The target was a protein from a Verrucomicrobiota bacterium, annotated as containing the C-terminal domain of the transcription elongation factors GreA and GreB. Its site combined loops, strands and a little helix, with several aromatic side chains among them. The binder was a nanobody of 126 residues. All structures and binding effects described here came from computation, and none was measured in a laboratory.

The target sequence: MSRAFVREDVDPPERSGRKRSASGLPPGAVNYITARGAARLQAELAGSCAVGDKSERTTELKRILGSVKIVEPPDGSSKSVSFGATVSLRDPHDKTETHTIVGVDELDLEPDAVSWISPLGKALLASQLGDRITLEDGRTVKIVKIE

The starting nanobody: QVQLQESGGGLVQAGGSLRLSCAASGGTVSDYDMAWFRQAPGKAREFAAGIIVIPNITDYEDSVKGRFTISRDNAKNTMYLQMNSLKPEDTAVYYCAARTANFFFYGWNDLDYFYWGKGTQVTVSS

Predicted complex (target, then binder):
Amino acid sequence: MSRAFVREDVDPPERSGRKRSASGLPPGAVNYITARGAARLQAELAGSCAVGDKSERTTELKRILGSVKIVEPPDGSSKSVSFGATVSLRDPHDKTETHTIVGVDELDLEPDAVSWISPLGKALLASQLGDRITLEDGRTVKIVKIE
Amino acid sequence: QVQLQESGGGLVQAGGSLRLSCAASGGTVSDYDMAWFRQAPGKAREFAAGIIVIPNITDYEDSVKGRFTISRDNAKNTMYLQMNSLKPEDTAVYYCAARTANFFFYGWNDLDYFYWGKGTQVTVSS
Repeated sequence: MSRAFVREDVDPPERSGRKRSASGLPPGAVNYITARGAARLQAELAGSCAVGDKSERTTELKRILGSVKIVEPPDGSSKSVSFGATVSLRDPHDKTETHTIVGVDELDLEPDAVSWISPLGKALLASQLGDRITLEDGRTVKIVKIE
Repeated sequence: QVQLQESGGGLVQAGGSLRLSCAASGGTVSDYDMAWFRQAPGKAREFAAGIIVIPNITDYEDSVKGRFTISRDNAKNTMYLQMNSLKPEDTAVYYCAARTANFFFYGWNDLDYFYWGKGTQVTVSS
């Protein structure tokens, strides 16, 4: 006979996952999104509407798509890091990692996503090809590719 | 307060090119959203091209997309507008404008820009 605990029904803070999402966007700030991210959300909404889904997610998608500022992909020839770019970083051990700078509402849609308002996103957006930046873990990395 | 000075205007044949410069003093260009506005004779002043510095986005009026390129050189504290494939309808006074950067606003209404140059005339002959 197991002891039944009812802690699962008393976890309302986890239901407020907006705190745990990248919802750190200050009130009134512009909600930028990449054109690719907007297209992915629109496709999800269209599919939900086609089957008559009225879930909270469908309602949230309508709200998001009504409020975002869509940003076209950057010119691939730029030396500056801009919103929507994918940046390759090389660490001191010659390992490479990639980050794509995106809006807060597409973080779970984009591989290697970094929010534009995060510390890393801000550091990358202030940078150019060949620059070195210091990550929060203390590593100094070099920007070796912007696409 | 930042002060802005345009240069590079002039007379050019249709199909030609010009590069406008906006030199800044008393402030650093990377602290400002900056834009070029233009005013043709008898018309309202309109947005042509701009840079939102946070998160580093450029934007263009539809009629100039693909022909105009905005850029900045932080070392020279100067914003540029490269204008290619010029047309007679590009004839206007071009103004450089700035506002303190923030992430609460995206827009190109001239009333939201507080620092202005005196303008430079661009005339495109047919």

Residues are numbered sequentially along each chain, without an antibody numbering scheme. At the start, the binder's CDR2 loop, from Ile54 to Ile57, lay against a largely hydrophobic target surface that included Tyr32, Val71, Phe83, Trp116 and Leu125. In CDR3, Phe103, Phe104 and Tyr106 reached the target's loop from Pro26 to Val30, along with Tyr32, Lys69 and Trp116. Each variant was built on the reference, the best design so far, and compared with it. Every change was in the binder.

The first variant, F103S/F104G/Y106F, ranked far worse than the starting design, and no reliable binding pose emerged. The binder's Phe103 had rested on the target's Pro26, Ala29 and Trp116, and Phe104 on Pro26, Gly28 and Ala29. Serine and glycine offer almost none of that nonpolar surface, a plausible cause, although position 106 lost its hydroxyl at the same time.

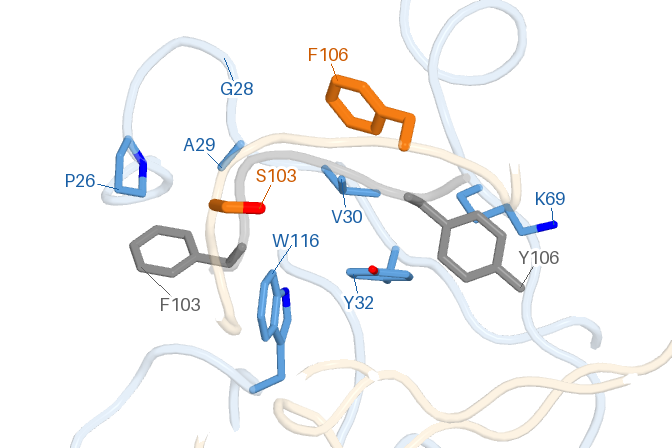
F103S and Y106F laid onto the earlier pose near the target's Pro26, Tyr32 and Trp116, with old side chains gray, new ones orange and target residues blue. The close-ups each come from a single predicted structure, whose polar contacts are dashed; only those that persist from model to model count as bonds in the text.

With I57T/F104I/Y106F, predicted binding was far weaker, and the model could not place the nanobody with confidence. Ile57 in CDR2 had nestled against the target's Tyr32, Val71 and Phe83. Threonine is smaller and brings a hydroxyl to that oily patch, while isoleucine at 104 lacks the flat ring that had covered the target loop. Either could have contributed.

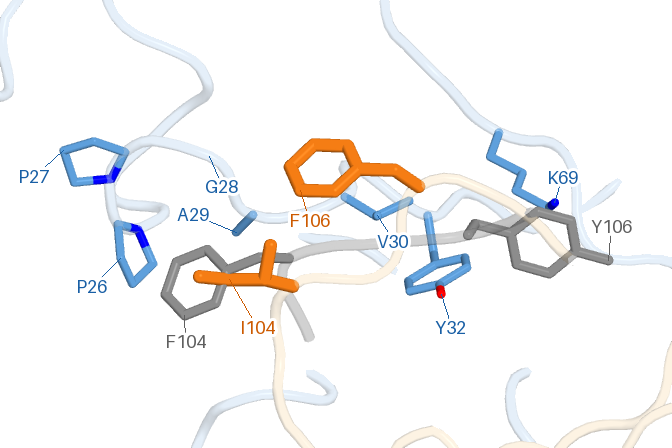
F104I and Y106F beside the target's Pro26, Gly28, Tyr32 and Lys69.

I57F/Y106W was predicted to destabilize the complex greatly. The pose shifted: Phe57 kept the target's Tyr32 and Val71 but lost Phe83, and Trp106 kept Lys69 while trading Tyr32 for Val30. The binder's Asn56 gained a backbone hydrogen bond with Phe83, but its Pro55 came away from Leu125. The larger rings may have pushed the loops out of their original fit.

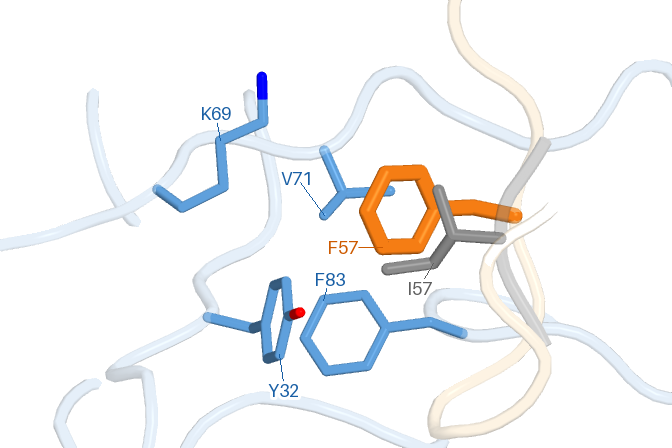
I57F among the target's Tyr32, Lys69, Val71 and Phe83.

Next came I57V/F103P, which ranked worse. Valine, one carbon shorter than isoleucine, no longer reached the target's Phe83. Pro103 preserved the backbone hydrogen bond with the target's Val30 but gave up the packing on Pro26, Ala29 and Trp116. A new hydrogen bond from the binder's Asn56 to Ser82, and a contact from its Phe104 to Pro27, apparently did not compensate.

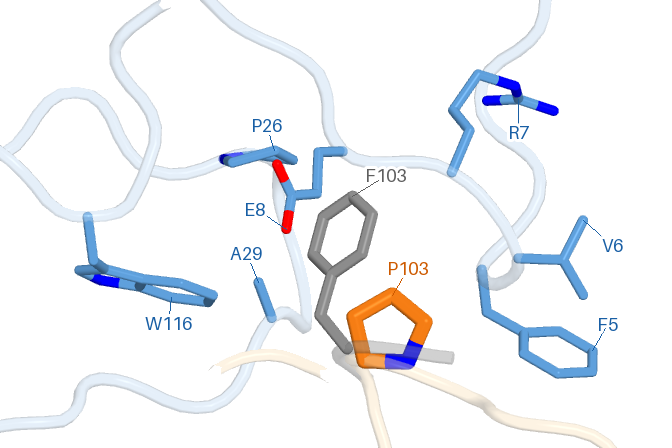
F103P near the target's Pro26, Ala29 and Trp116.

For P55W/F104V, predicted binding was much weaker, with no dependable pose. The binder's Pro55 had sat among the target's Tyr32, Phe83, Trp116 and Leu125, its backbone hydrogen-bonded to Phe83. Proline is compact and restrains a loop, so tryptophan could have both crowded this spot and loosened CDR2. Valine also removed the ring at 104.

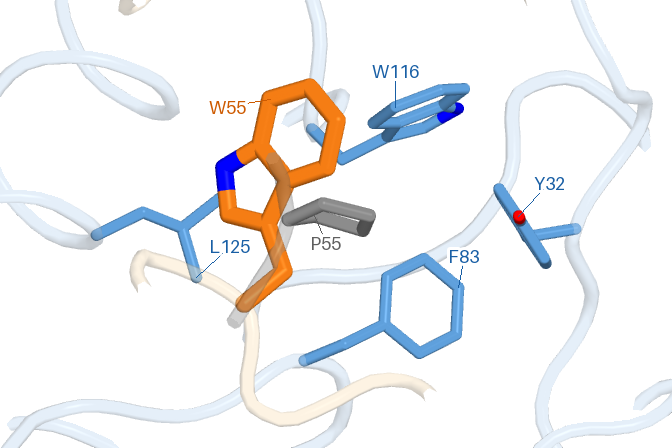
P55W with the target's Tyr32, Phe83, Trp116 and Leu125.

The variant I52R/Y106L ranked far below the reference and could not be positioned reliably. Ile52 in CDR2 had only grazed the target's Tyr32, so lost contact there explained little. Arginine may have been awkward beside a hydrophobic interface, or leucine may have poorly replaced the Tyr106 ring that lay against the target's Tyr32 and Lys69.

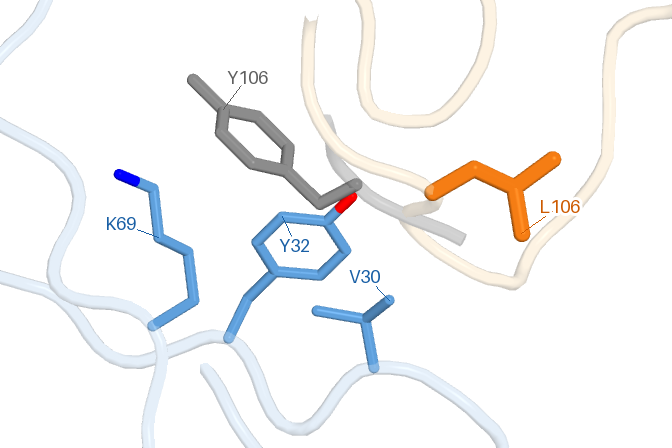
Y106L laid onto the earlier pose, beside the target's Val30, Tyr32 and Lys69.

I52Y/F103V/F104M was predicted to be strongly destabilizing, and its placement was uncertain. Both phenylalanines that had covered the target's Pro26 and Ala29 were gone. Valine and methionine are hydrophobic, but one is short and the other flexible, so they may have matched the surface less well. The added bulk at 52 could not be judged separately.

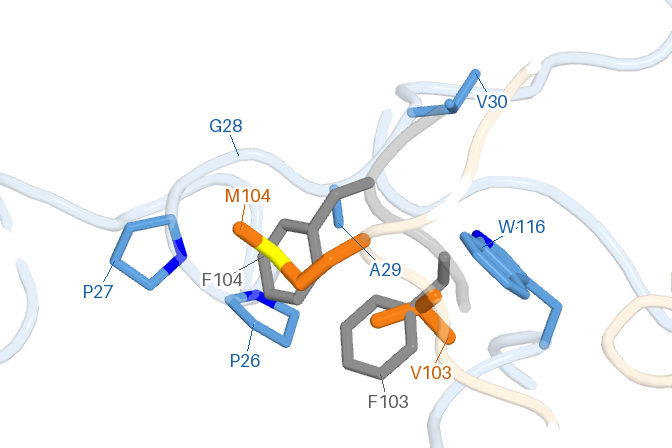
F103V and F104M near the target's Pro26, Gly28, Ala29 and Trp116.

F103V/Y106M also ranked far worse, without a convincing pose. This time the binder's Phe104 stayed, and it was not enough. Valine at 103 may have been too short to reach the target's Trp116, and methionine at 106 offered no flat face to the target's Tyr32 and Lys69.

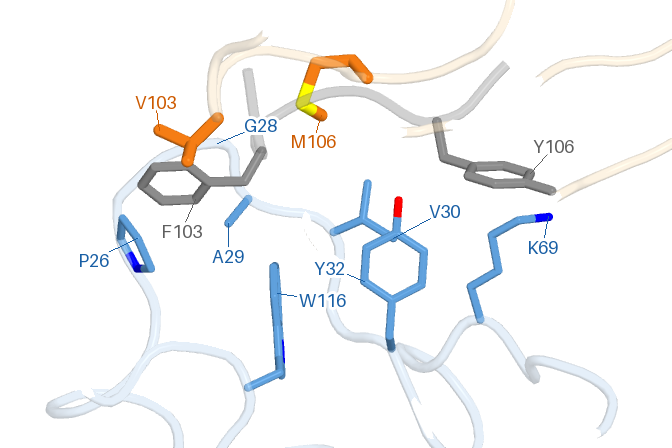
F103V and Y106M with the target's Val30, Tyr32, Lys69 and Trp116.

Predicted binding fell sharply with P55H/I57R/F103L, for which no trustworthy complex formed. The binder's Pro55 and Ile57 had shared the target's Tyr32 and Phe83, and the changes put a polar ring and a positive charge against that aromatic surface. Burying such groups is usually costly. Leucine at 103 was chemically milder, but its own effect was hidden.

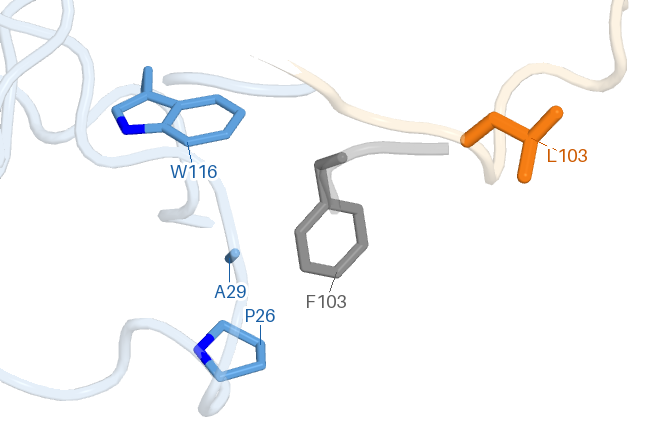
F103L laid onto the earlier pose, near the target's Pro26, Ala29 and Trp116.

P55T/F105Y/Y106D ranked worse. Thr55 kept the target's Tyr32, Phe83 and Trp116, and the backbone bond to Phe83, but lost Leu125, whose backbone now hydrogen-bonded to the binder's Asn56. Position 105 in CDR3 merely brushed the target's Val30 and Tyr32 with either ring. Asp106 formed a salt bridge with the target's Lys69 and touched Val30, but left Tyr32. The new polar links seemingly did not repay the lost packing, perhaps because water competes well for such groups.

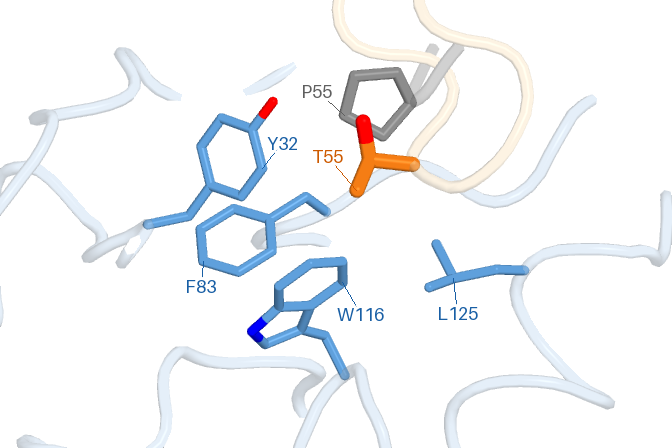
P55T among the target's Tyr32, Phe83, Trp116 and Leu125.

The combination I52L/P55R/F104Y was predicted to destabilize the complex severely, and it yielded no credible pose. Leucine at the marginal position 52 was a modest change, as was adding a hydroxyl to the ring over the target's Pro26 and Gly28. The likeliest suspect was Arg55, long and charged where proline had fitted between the target's aromatic residues, though it was not tested alone.

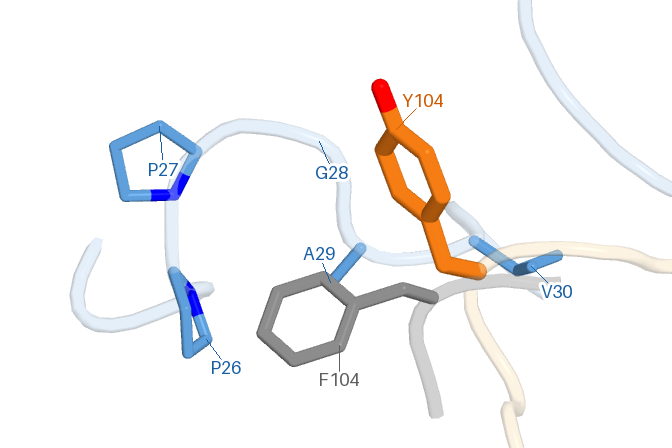
F104Y laid onto the earlier pose, along the target's loop from Pro26 to Val30.

With I52H/Y106H, the design ranked far worse and its pose was again unresolved. Histidine kept a ring at 106, but a smaller and more polar one, which may have suited the target's Tyr32 and Lys69 less well. Position 52 had changed in several unsuccessful variants, always in company, so any role in supporting CDR2 remained a guess.

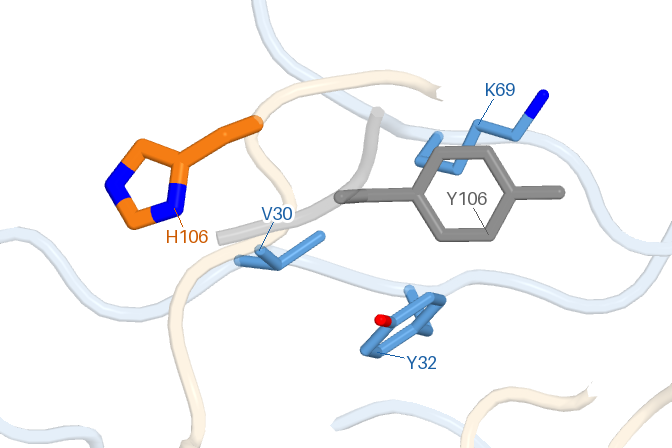
Y106H laid onto the earlier pose, next to the target's Val30, Tyr32 and Lys69.

I54L/F104I/Y106F gave weaker predicted binding. In CDR2, Ile54 had touched only the target's Trp116, whereas leucine also reached Lys122 and Leu125 in the helix. Phe106 kept the target's Tyr32 and Lys69 and added Val30. Ile104, however, lost the packing on Pro26 and Ala29 and only skimmed Gly28 and Val30. Since the other two positions gained contacts, the missing ring at 104 was the most plausible cost.

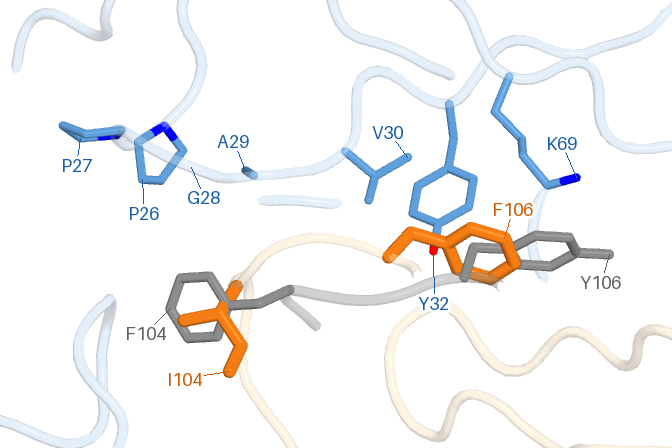
F104I and Y106F with the target's Pro26, Gly28, Val30, Tyr32 and Lys69.

N56S/F103Y/F104L ranked worse as well. Ser56 kept asparagine's hydrogen bond to the target's Val81 backbone and its contact with Ser82, and added a backbone bond with Phe83, while the binder's Pro55 lost Leu125. Tyr103 retained the target's Ala29 and Trp116 and hydrogen-bonded to Lys122, but lost Pro26 and the backbone bond to Val30. Leu104 packed only on Gly28. Together these shifts suggested a looser hold on the target loop.

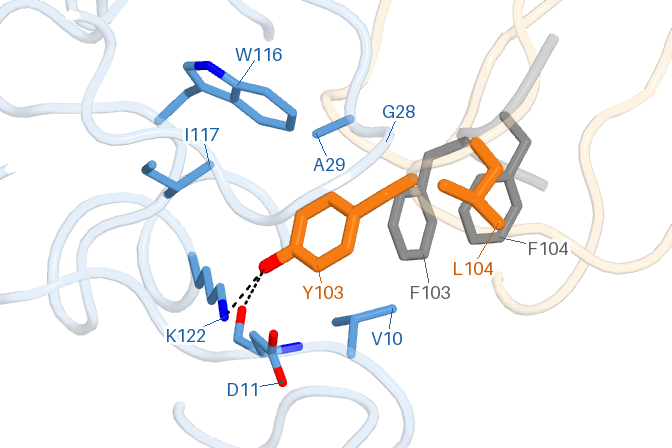
F103Y and F104L near the target's Gly28, Ala29, Trp116 and Lys122.

F103Y/F105L was predicted to stabilize the complex, and it became the new reference. With the binder's Phe104 in place, Tyr103 kept the backbone bond to the target's Val30 and the packing on Trp116, though it let go of Pro26 and Ala29. Leu105, like the phenylalanine before it, hardly met the target's Val30 and Tyr32. The contacts did not explain the gain, and neither change could be credited alone.

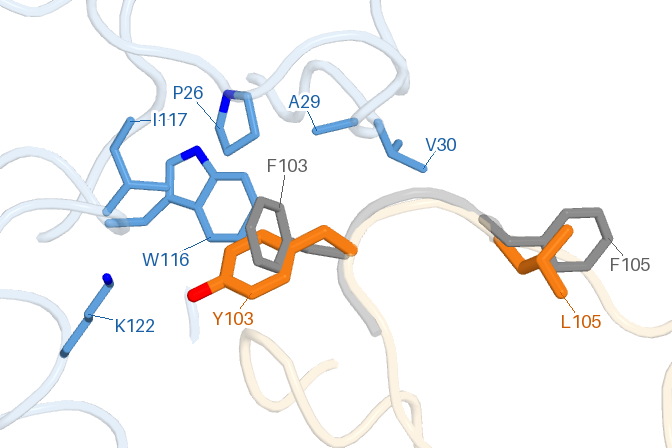
F103Y and F105L with the target's Pro26, Ala29, Val30 and Trp116.

Built on that design, Y103G/L105Y/Y113F ranked far worse, and the model settled on no clear pose. Glycine removed the side chain that had leaned on the target's Trp116, and its flexibility may have unsettled the backbone bond to Val30. The binder's position 105 had been peripheral and Tyr113 had made no lasting target contact, which pointed toward 103 without proving it.

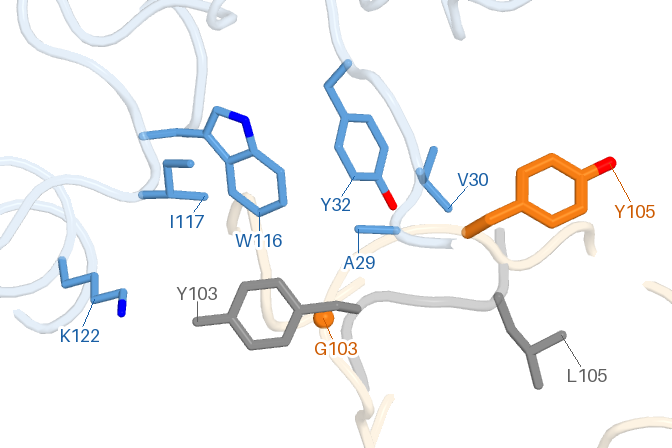
Y103G and L105Y laid onto the earlier pose, near the target's Val30, Tyr32 and Trp116.

For I54Y/Y103L/L105F, predicted binding was stronger, and this variant took over as the reference. Where Ile54 had packed only on the target's Trp116, tyrosine also lay against Lys122 and Leu125 and hydrogen-bonded to the Trp116 backbone. Leu103 preserved the Val30 backbone bond and the Trp116 packing, so an aromatic ring was not required there. The restored Phe105 just brushed Val30, and the binder's Phe104 gained contact with Pro26. Tyr54, pairing a broad ring with a hydroxyl, offered the most natural explanation, but the three changes came together.

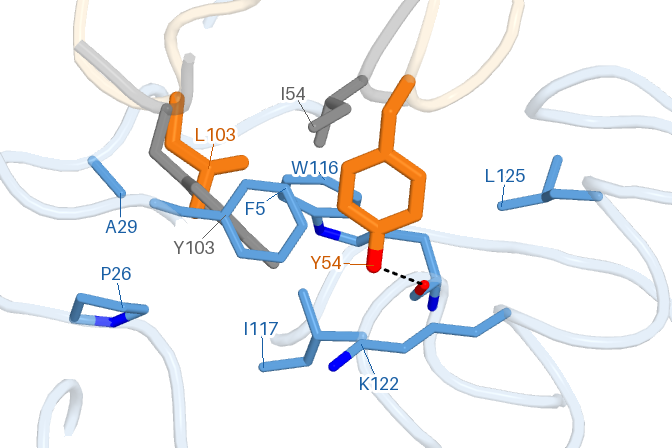
Y103L and I54Y, with the old binder laid onto the new pose, near the target's Trp116, Lys122 and Leu125.

Y54W/L103F ranked worse than that reference. Trp54 kept the contacts of tyrosine, including the hydrogen bond to the target's Trp116 backbone, and added Ile117. Phe103 held on to Val30 and Trp116 and recovered Pro26 and Ala29. The contacts therefore did not account for the decline. Two larger rings around Trp116 may have been crowded, but that was only an inference.

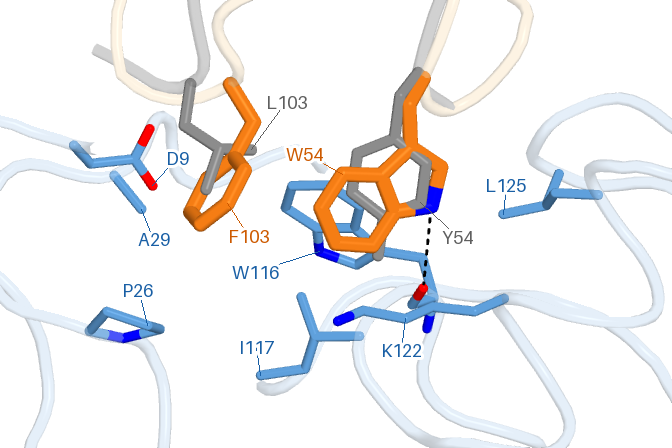
Y54W and L103F around the target's Pro26, Trp116, Ile117 and Lys122.

The best design overall was thus the one reached through I54Y/Y103L/L105F. Because position 105 had returned to phenylalanine, it differed from the start only by I54Y/F103L. It ranked far better than the starting nanobody, and its interface was predicted with confidence.

Its sequence: QVQLQESGGGLVQAGGSLRLSCAASGGTVSDYDMAWFRQAPGKAREFAAGIIVYPNITDYEDSVKGRFTISRDNAKNTMYLQMNSLKPEDTAVYYCAARTANLFFYGWNDLDYFYWGKGTQVTVSS

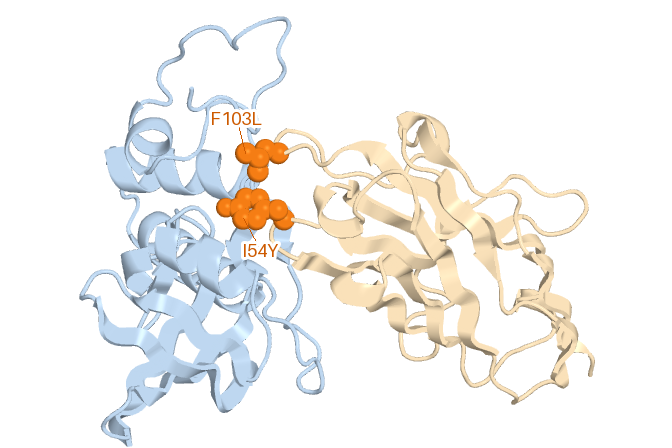
The whole final complex, with the target pale blue, the binder pale orange and the side chains that differ from the start as orange spheres.

For this target, the predictions favored a mostly hydrophobic interface held in register by backbone hydrogen bonds. In CDR2, they favored tyrosine at 54, spanning the target's Trp116, Lys122 and Leu125, compact proline at 55 among the aromatic residues, and isoleucine at 57 against Tyr32, Val71 and Phe83. Between these, the binder's Asn56 supplied hydrogen bonds to the target's Ser80 and the Val81 backbone.

In CDR3, they favored leucine or tyrosine at 103, with a side chain reaching the target's Trp116 and a backbone bonded to Val30. They also favored phenylalanine at 104 over the target's Pro26, Gly28 and Ala29, and tyrosine at 106 against Val30, Tyr32 and Lys69. The binder's position 105 contributed little direct contact.

What the predictions argued against was charge or extra bulk at the binder's 55 and 57, very small residues at 103, loss of the rings at 104 and 106, and disturbance of Ile52. Since changes always came in groups, these were trends, not isolated effects. A new salt bridge or a wider set of contacts was no guarantee of stronger predicted binding.